# Side-chain changes in a minibinder against an RNA polymerase sigma factor

The target was an RNA polymerase sigma factor from Actinomycetota.

Target sequence: MSAPTDDDEAVARAFCDGDERALTAAYARWSPLVFTIAVRSLANATDAEDVTQKVFIAAWRGRVGFDPARSRLPAWLIGIARHMIADAHEVRRRQRRLEECLAATIPSHHSDDSASVVNRVLVGDEINRLEPVPRQVVRLAFFDDLTQVQIARILGLPLGTVKSHMRRSLTRLRTRLEVSDDSY

Starting minibinder sequence: SKFEEEAVREFKKLLVEVFSLLMEALDTTDEELIDGAERSLYRKFDRLIDKIESADHPAAPRLVPIFEENFFRYMKMLRNLFEDEVAEAEQ

Every structure and every effect on binding described here came from computation, and none was measured.

## 1. K12->R and D84->E

In the starting binder, K12 on helix 1 lay against target V121 and hydrogen-bonded to S180. Binder D84 on helix 3 touched target T147 and bonded to the backbone of Q148.

The mutant ranked better than the start and became the current lead. R12 hydrogen-bonded to the target backbone at R120, R176 and L177, while E84 added bonds to the target's V149 backbone and Q148 side chain. The longer side chains probably reached more partners without altering charge, although their contributions could not be separated.

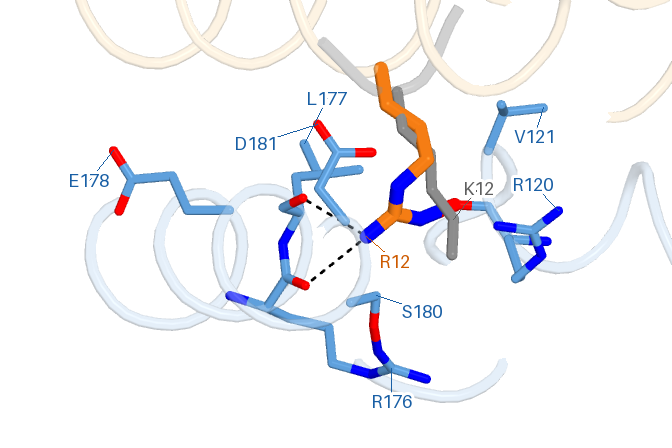
K12->R, with the old side chain in gray, the new one in orange, and target residues including R120, R176 and L177 in blue. Throughout, dashed lines are the polar contacts of just the one model drawn; the description keeps to bonds found in a majority of the models.

## 2. Y74->L

Y74, on the binder's helix 3, rested against target F142.

With leucine there, the design was more likely to bind, by the model, and the change was carried forward. L74 touched both F142 and V123 of the target, and binder N70 gained a hydrogen bond to that valine's backbone. A smaller, purely nonpolar side chain may have let this hydrophobic patch settle closer to the helix.

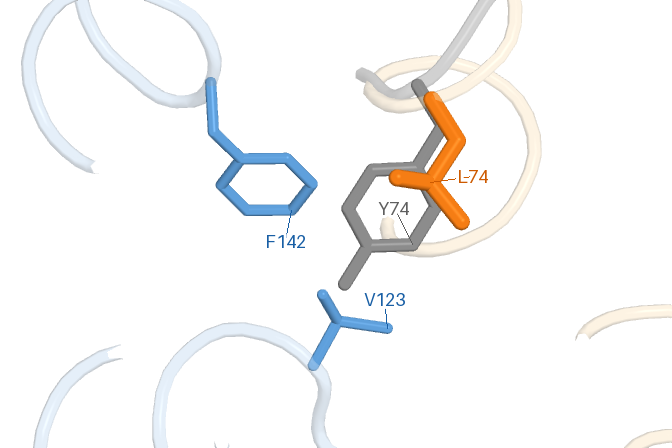
Y74->L beside target V123 and F142.

## 3. V16->K and R79->Q

Binder V16 on helix 1 sat against target R174, L177 and E178. On helix 3, R79 lay close to the target's similarly charged R82.

The predicted effect was negative, so neither change was kept. K16 formed a salt bridge with target D181 but left R174, as did binder M23. Q79 touched target R82 and H83 without the repulsion. Looser packing along helix 1 may have outweighed the improved electrostatics, but neither change was tested alone.

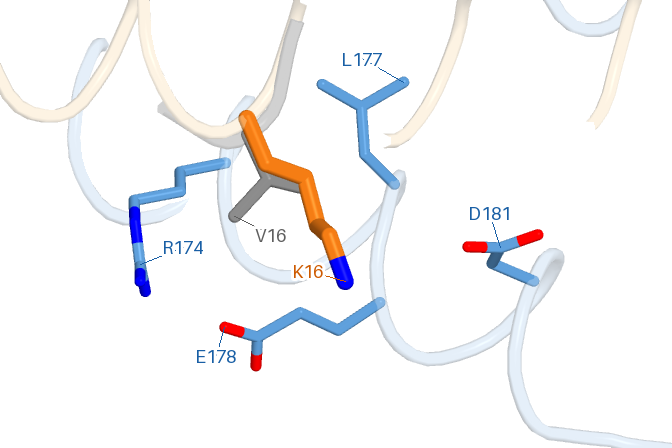
V16->K among target R174, L177, E178 and D181.

## 4. L15->R and L26->Y

Both leucines belonged to the binder's helix 1. L15 contacted target V121 and L177, and L26 contacted target M166 and R167.

This mutant ranked worse than the current lead and was set aside. R15 bonded to the backbone of target R120, while binder R12 lost its hold there. Y26 hydrogen-bonded to target Q148 but no longer met M166. One plausible cost was placing a charge between nonpolar residues, where it would have to shed water merely to take over a neighbor's bond.

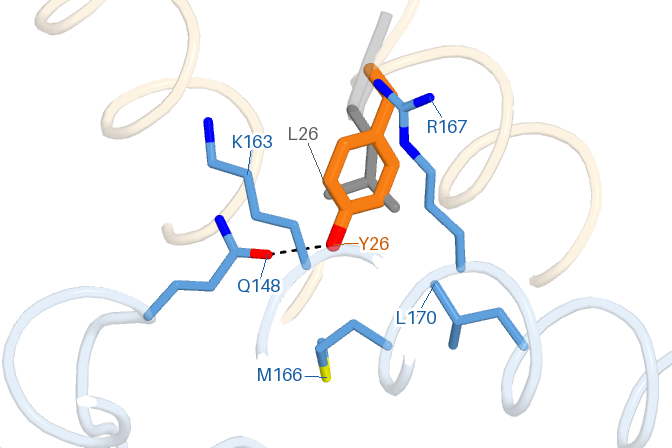
L26->Y near target Q148, M166 and R167.

## 5. R12->Y and M77->Y

Binder R12 linked the target backbone at R120, R176 and L177 and paired with the target's D181. M77, on helix 3, nestled against target A141, F142 and M166.

By the model, the double mutant was less likely to bind, and the current lead stood. Y12 touched target L122, L177 and S180 but made none of the arginine's polar bonds, while Y77 kept the methionine's partners. The contacts pointed to position 12 as the likelier cause, though a rigid ring at 77 could also have hurt.

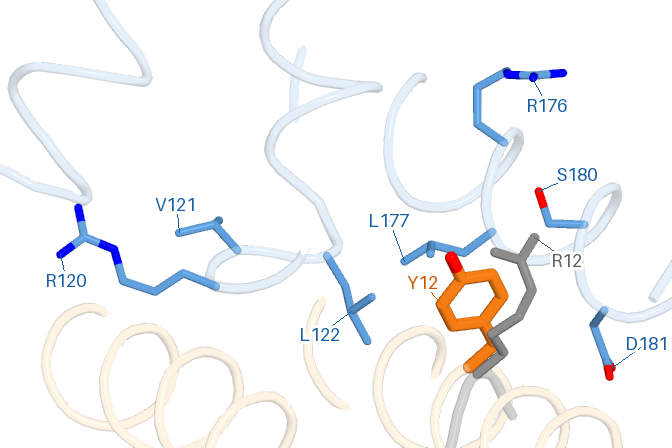
R12->Y with target residues including R120, L122, L177 and S180.

## 6. R79->E and E84->T

On the binder's helix 3, R79 faced the positive charge of target R82, and E84 hydrogen-bonded to target Q148 and V149.

The predicted effect was about neutral, and the changes were not adopted. E79 turned the repulsion into a salt bridge, whereas T84 kept the bond to the target's Q148 backbone and lost those to its side chain and to V149. A gain may have cancelled a loss, or both changes may have mattered little.

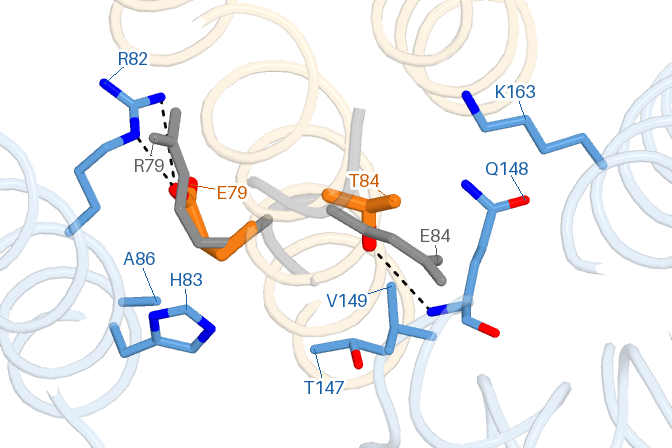
R79->E and E84->T near target R82, H83, Q148 and V149.

## 7. N70->T

Binder N70, on helix 3, touched target V123 and hydrogen-bonded to its backbone.

The mutant ranked about level with the current lead, which stayed in place. T70 still touched the valine but lacked the bond, and binder F19 replaced L74 as another of the valine's neighbors. The asparagine's bond was apparently dispensable, perhaps because a polar group bonds to water about as well.

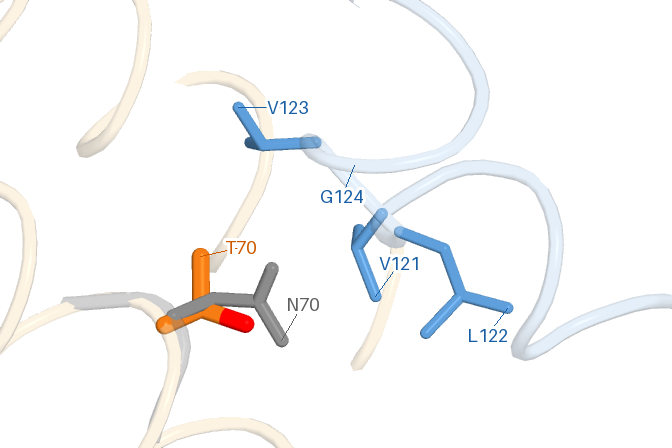
N70->T beside the target stretch from V121 to G124.

## 8. E83->D

E83, on the binder's helix 3, lay along target H83 and hydrogen-bonded to it.

Shortening the side chain had a negative predicted effect, so glutamate was retained. D83 kept the hydrogen bond but lost the packing against the histidine, which binder R79 now touched. Since the charge was unchanged, glutamate's extra methylene probably supplied useful reach and contact surface.

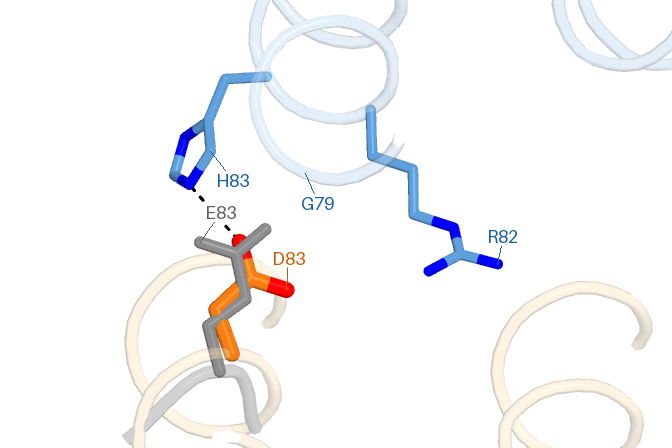
E83->D with target G79, R82 and H83.

## 9. V8->A and M23->E

On the binder's helix 1, V8 met target V117, R120 and V121, and M23 lay across target L170, T171 and R174.

The mutant was about as likely to bind as the current lead, by the model, and was not taken forward. A8 only grazed the target. E23 preserved the methionine's packing and added a hydrogen bond to target T171 and a salt bridge with R174. These polar gains may have offset the surface lost at position 8.

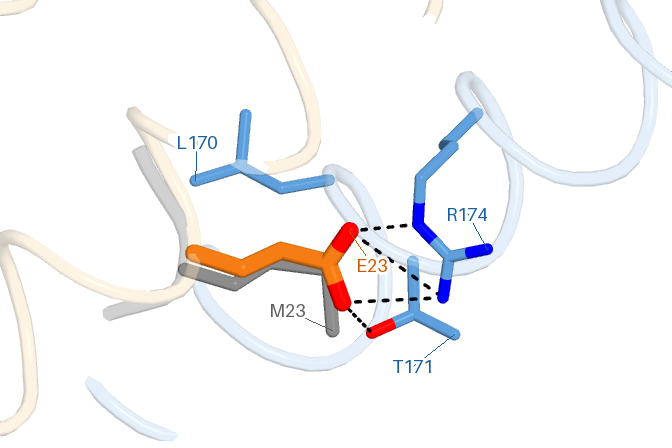
M23->E against target L170, T171 and R174.

## 10. F19->W

Binder F19, on helix 1, occupied a largely hydrophobic site formed by target L170, L173, R174 and L177.

Tryptophan ranked worse, and phenylalanine stayed. W19 kept those partners, reached target V123 and bonded to the backbone of L170, yet binder V16 lost target R174 and binder L22 lost target L170. The larger ring seemed to gain contacts at its neighbors' expense, a reason to inspect the whole helix when judging a change.

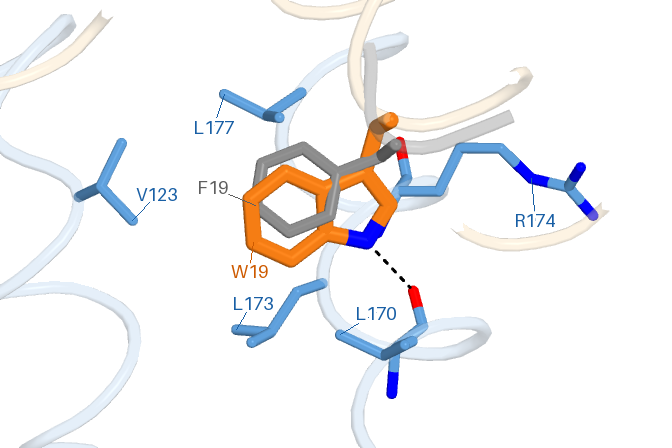
F19->W among target V123, L170, L173, R174 and L177.

## 11. L81->F and E83->D

On helix 3 of the binder, L81 touched target Q148, and E83 both packed against and bonded to target H83.

The ranking hardly moved, and the current lead was kept. F81 extended to target A141 and M166, although binder M77 lost the latter. D83 again held only its hydrogen bond. Because E83->D alone had ranked worse in the same background, the phenylalanine probably compensated through added nonpolar contact.

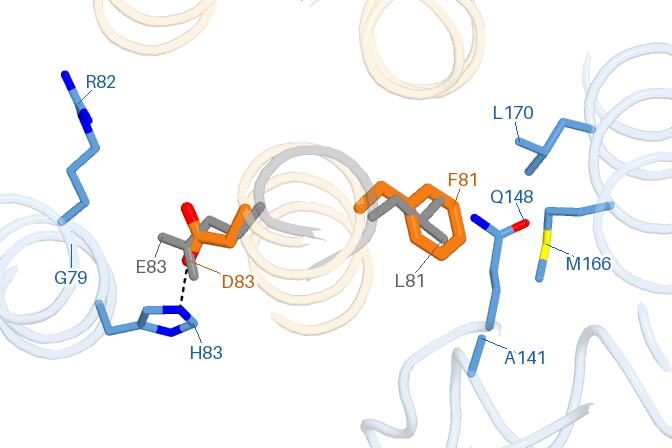
L81->F and E83->D near target H83, A141, Q148 and M166.

## 12. E5->Q

Near the start of helix 1, binder E5 touched target V117 and formed a salt bridge with target R120.

Removing the charge had essentially no predicted effect, and the change was not kept. Q5 stayed against the valine without the salt bridge. An ion pair at the edge of an interface is often screened by water, which could explain why this one counted for little.

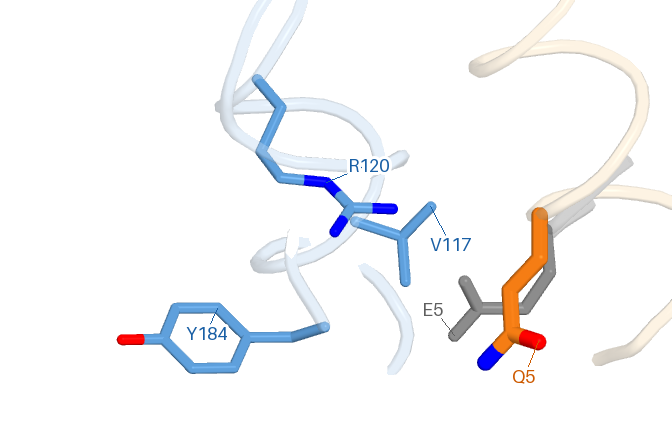
E5->Q with target V117, R120 and Y184.

## 13. E31->S

E31, on the binder's helix 2, paired its charge with target R82.

Serine left the design about equally likely to bind, by the model, so the current lead remained. S31 scarcely reached the arginine. Binder D35 also paired with target R82 in the current lead, which may have made E31 redundant.

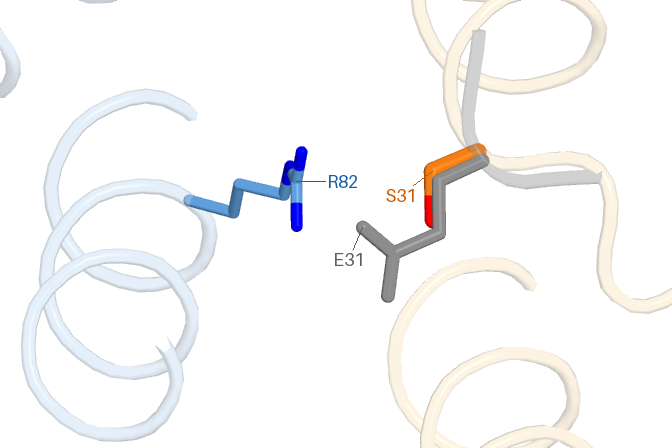
E31->S next to target R82.

## 14. R62->Y and N70->Q

Both positions lay on the binder's helix 3. R62 touched target S114, and N70 contacted target V123 and bonded to its backbone.

The predicted effect was positive, and this mutant became the current lead. Y62 covered target V118 as well as S114. Q70 kept the backbone bond while leaning on target L122, and binder P61 gained contact with target I106. Better coverage of these nonpolar residues was a plausible reason, but the credit belonged to the pair.

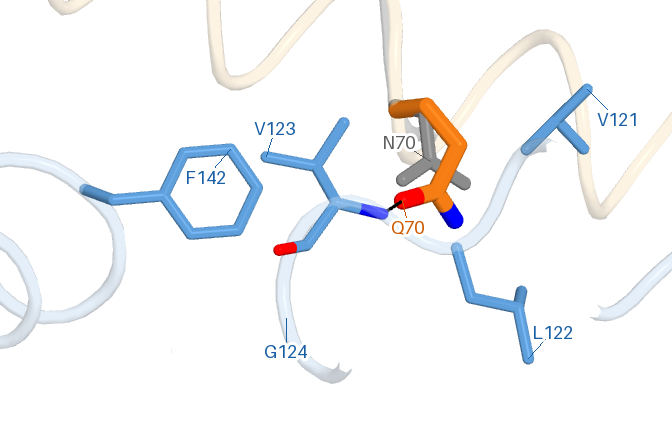
N70->Q with target residues including L122, V123 and F142.

## 15. R39->M and P65->V

Binder R39 on helix 2 lay against target S41 and the like-charged R40. P65 on helix 3 touched target R97.

The mutant ranked about the same as the current lead and was not adopted. The binder shifted in the model, with M39 meeting target I78 and V65 just brushing target E100. Binder E68 gained a salt bridge with target R96, while binder D35 lost its bridge to R82. The rearrangement seemed to exchange contacts of similar worth.

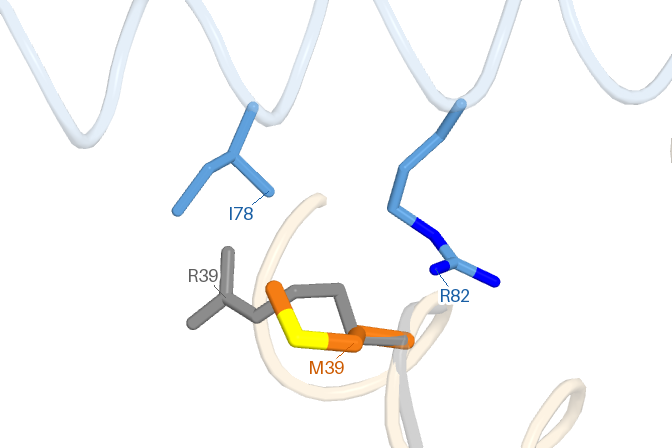
R39->M near target I78 and R82, with the old binder laid onto the new pose.

## 16. F11->V

F11, on the binder's helix 1, rested on target V121.

With valine, the design was far less likely to bind, by the model, and the change was rejected. V11 still touched the same residue, but binder L15 lost target V121 and L177, and binder L26 lost target M166. The ring probably helped seat the whole helix, a larger role than its direct contact suggested.

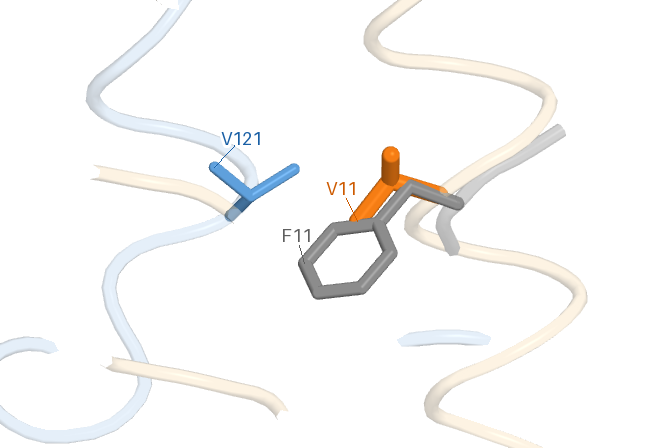
F11->V beside target V121.

## 17. L26->E and K76->R

Binder L26 on helix 1 contacted target M166, R167 and L170. K76 on helix 3 formed a salt bridge with target E90.

The predicted effect was close to nil, leaving the current lead unchanged. E26 touched only target M166 and did not pair with the nearby R167. R76 gave up the salt bridge and lay against target D145. The contacts did not explain why these losses were tolerated.

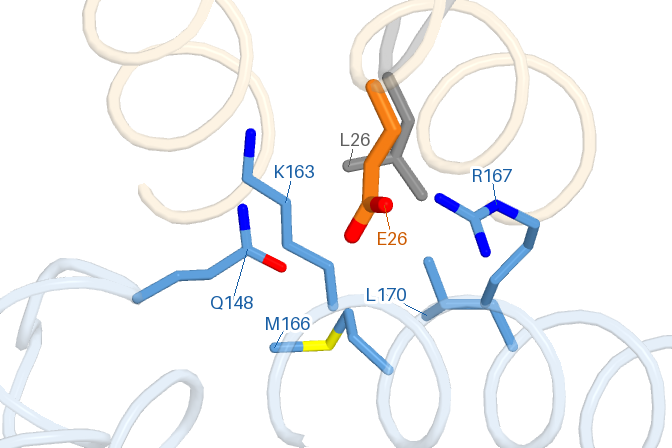
L26->E near target M166, R167 and L170.

## 18. R12->K and K76->M

In the current lead, binder R12 hydrogen-bonded to the target backbone at R120, R176, L177 and V179, and binder K76 paired with target E90.

This mutant ranked far worse and was discarded. K12 touched target V121 and L177 without any of those bonds. M76 met a different patch, target P32, L33 and T36, and binder V8 lost target R120 and V121. Lysine lacks arginine's broad fan of hydrogen-bond donors, so an anchor may have been lost, though removing the charge at 76 could also have driven the rearrangement.

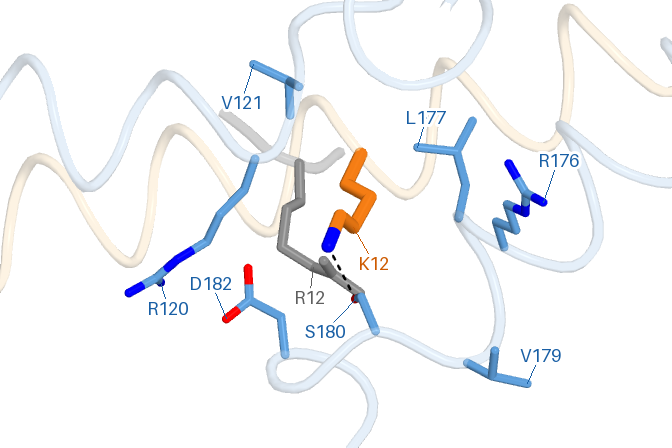
R12->K with target residues including R120, R176, L177 and V179.

## The best design and what the target favored

The best design was mutant 14, which carried K12->R, R62->Y, N70->Q, Y74->L and D84->E. It ranked far better than the start, and its interface was predicted with confidence.

Final sequence: SKFEEEAVREFRKLLVEVFSLLMEALDTTDEELIDGAERSLYRKFDRLIDKIESADHPAAPYLVPIFEEQFFRLMKMLRNLFEEEVAEAEQ

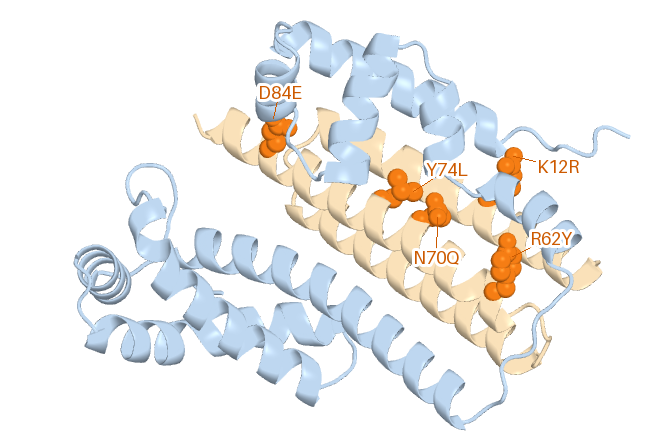
The whole final complex, with the target in pale blue, the binder in pale orange and the side chains that differ from the start as orange spheres.

The predictions favored a nonpolar face on the binder's helix 1, where F11, L15, V16 and F19 covered target V121 and the stretch from L170 to L177. Size mattered in both directions, since phenylalanine did far better than valine at 11 and better than tryptophan at 19. Arginine appeared to suit position 12 by tying together separate segments of target backbone, although it was only ever changed alongside another residue.

On helix 3, the predictions favored leucine over tyrosine at 74, against target V123 and F142, and glutamate over aspartate at 83, against target H83. Binder E84, Y62 and Q70 were supported as parts of paired changes, offering reach to the target backbone or cover for nonpolar surface.

Acidic binder residues faced many of the target's arginines, but the salt bridges from 5 and 31 were each dispensable, and mutants that relieved repulsion at 39 or 79 brought no net gain. The predictions argued mainly against shrinking 11, enlarging 19 and shortening 83 and, less certainly, against replacing R12 or putting positive charges at 15 and 16 in the nonpolar face.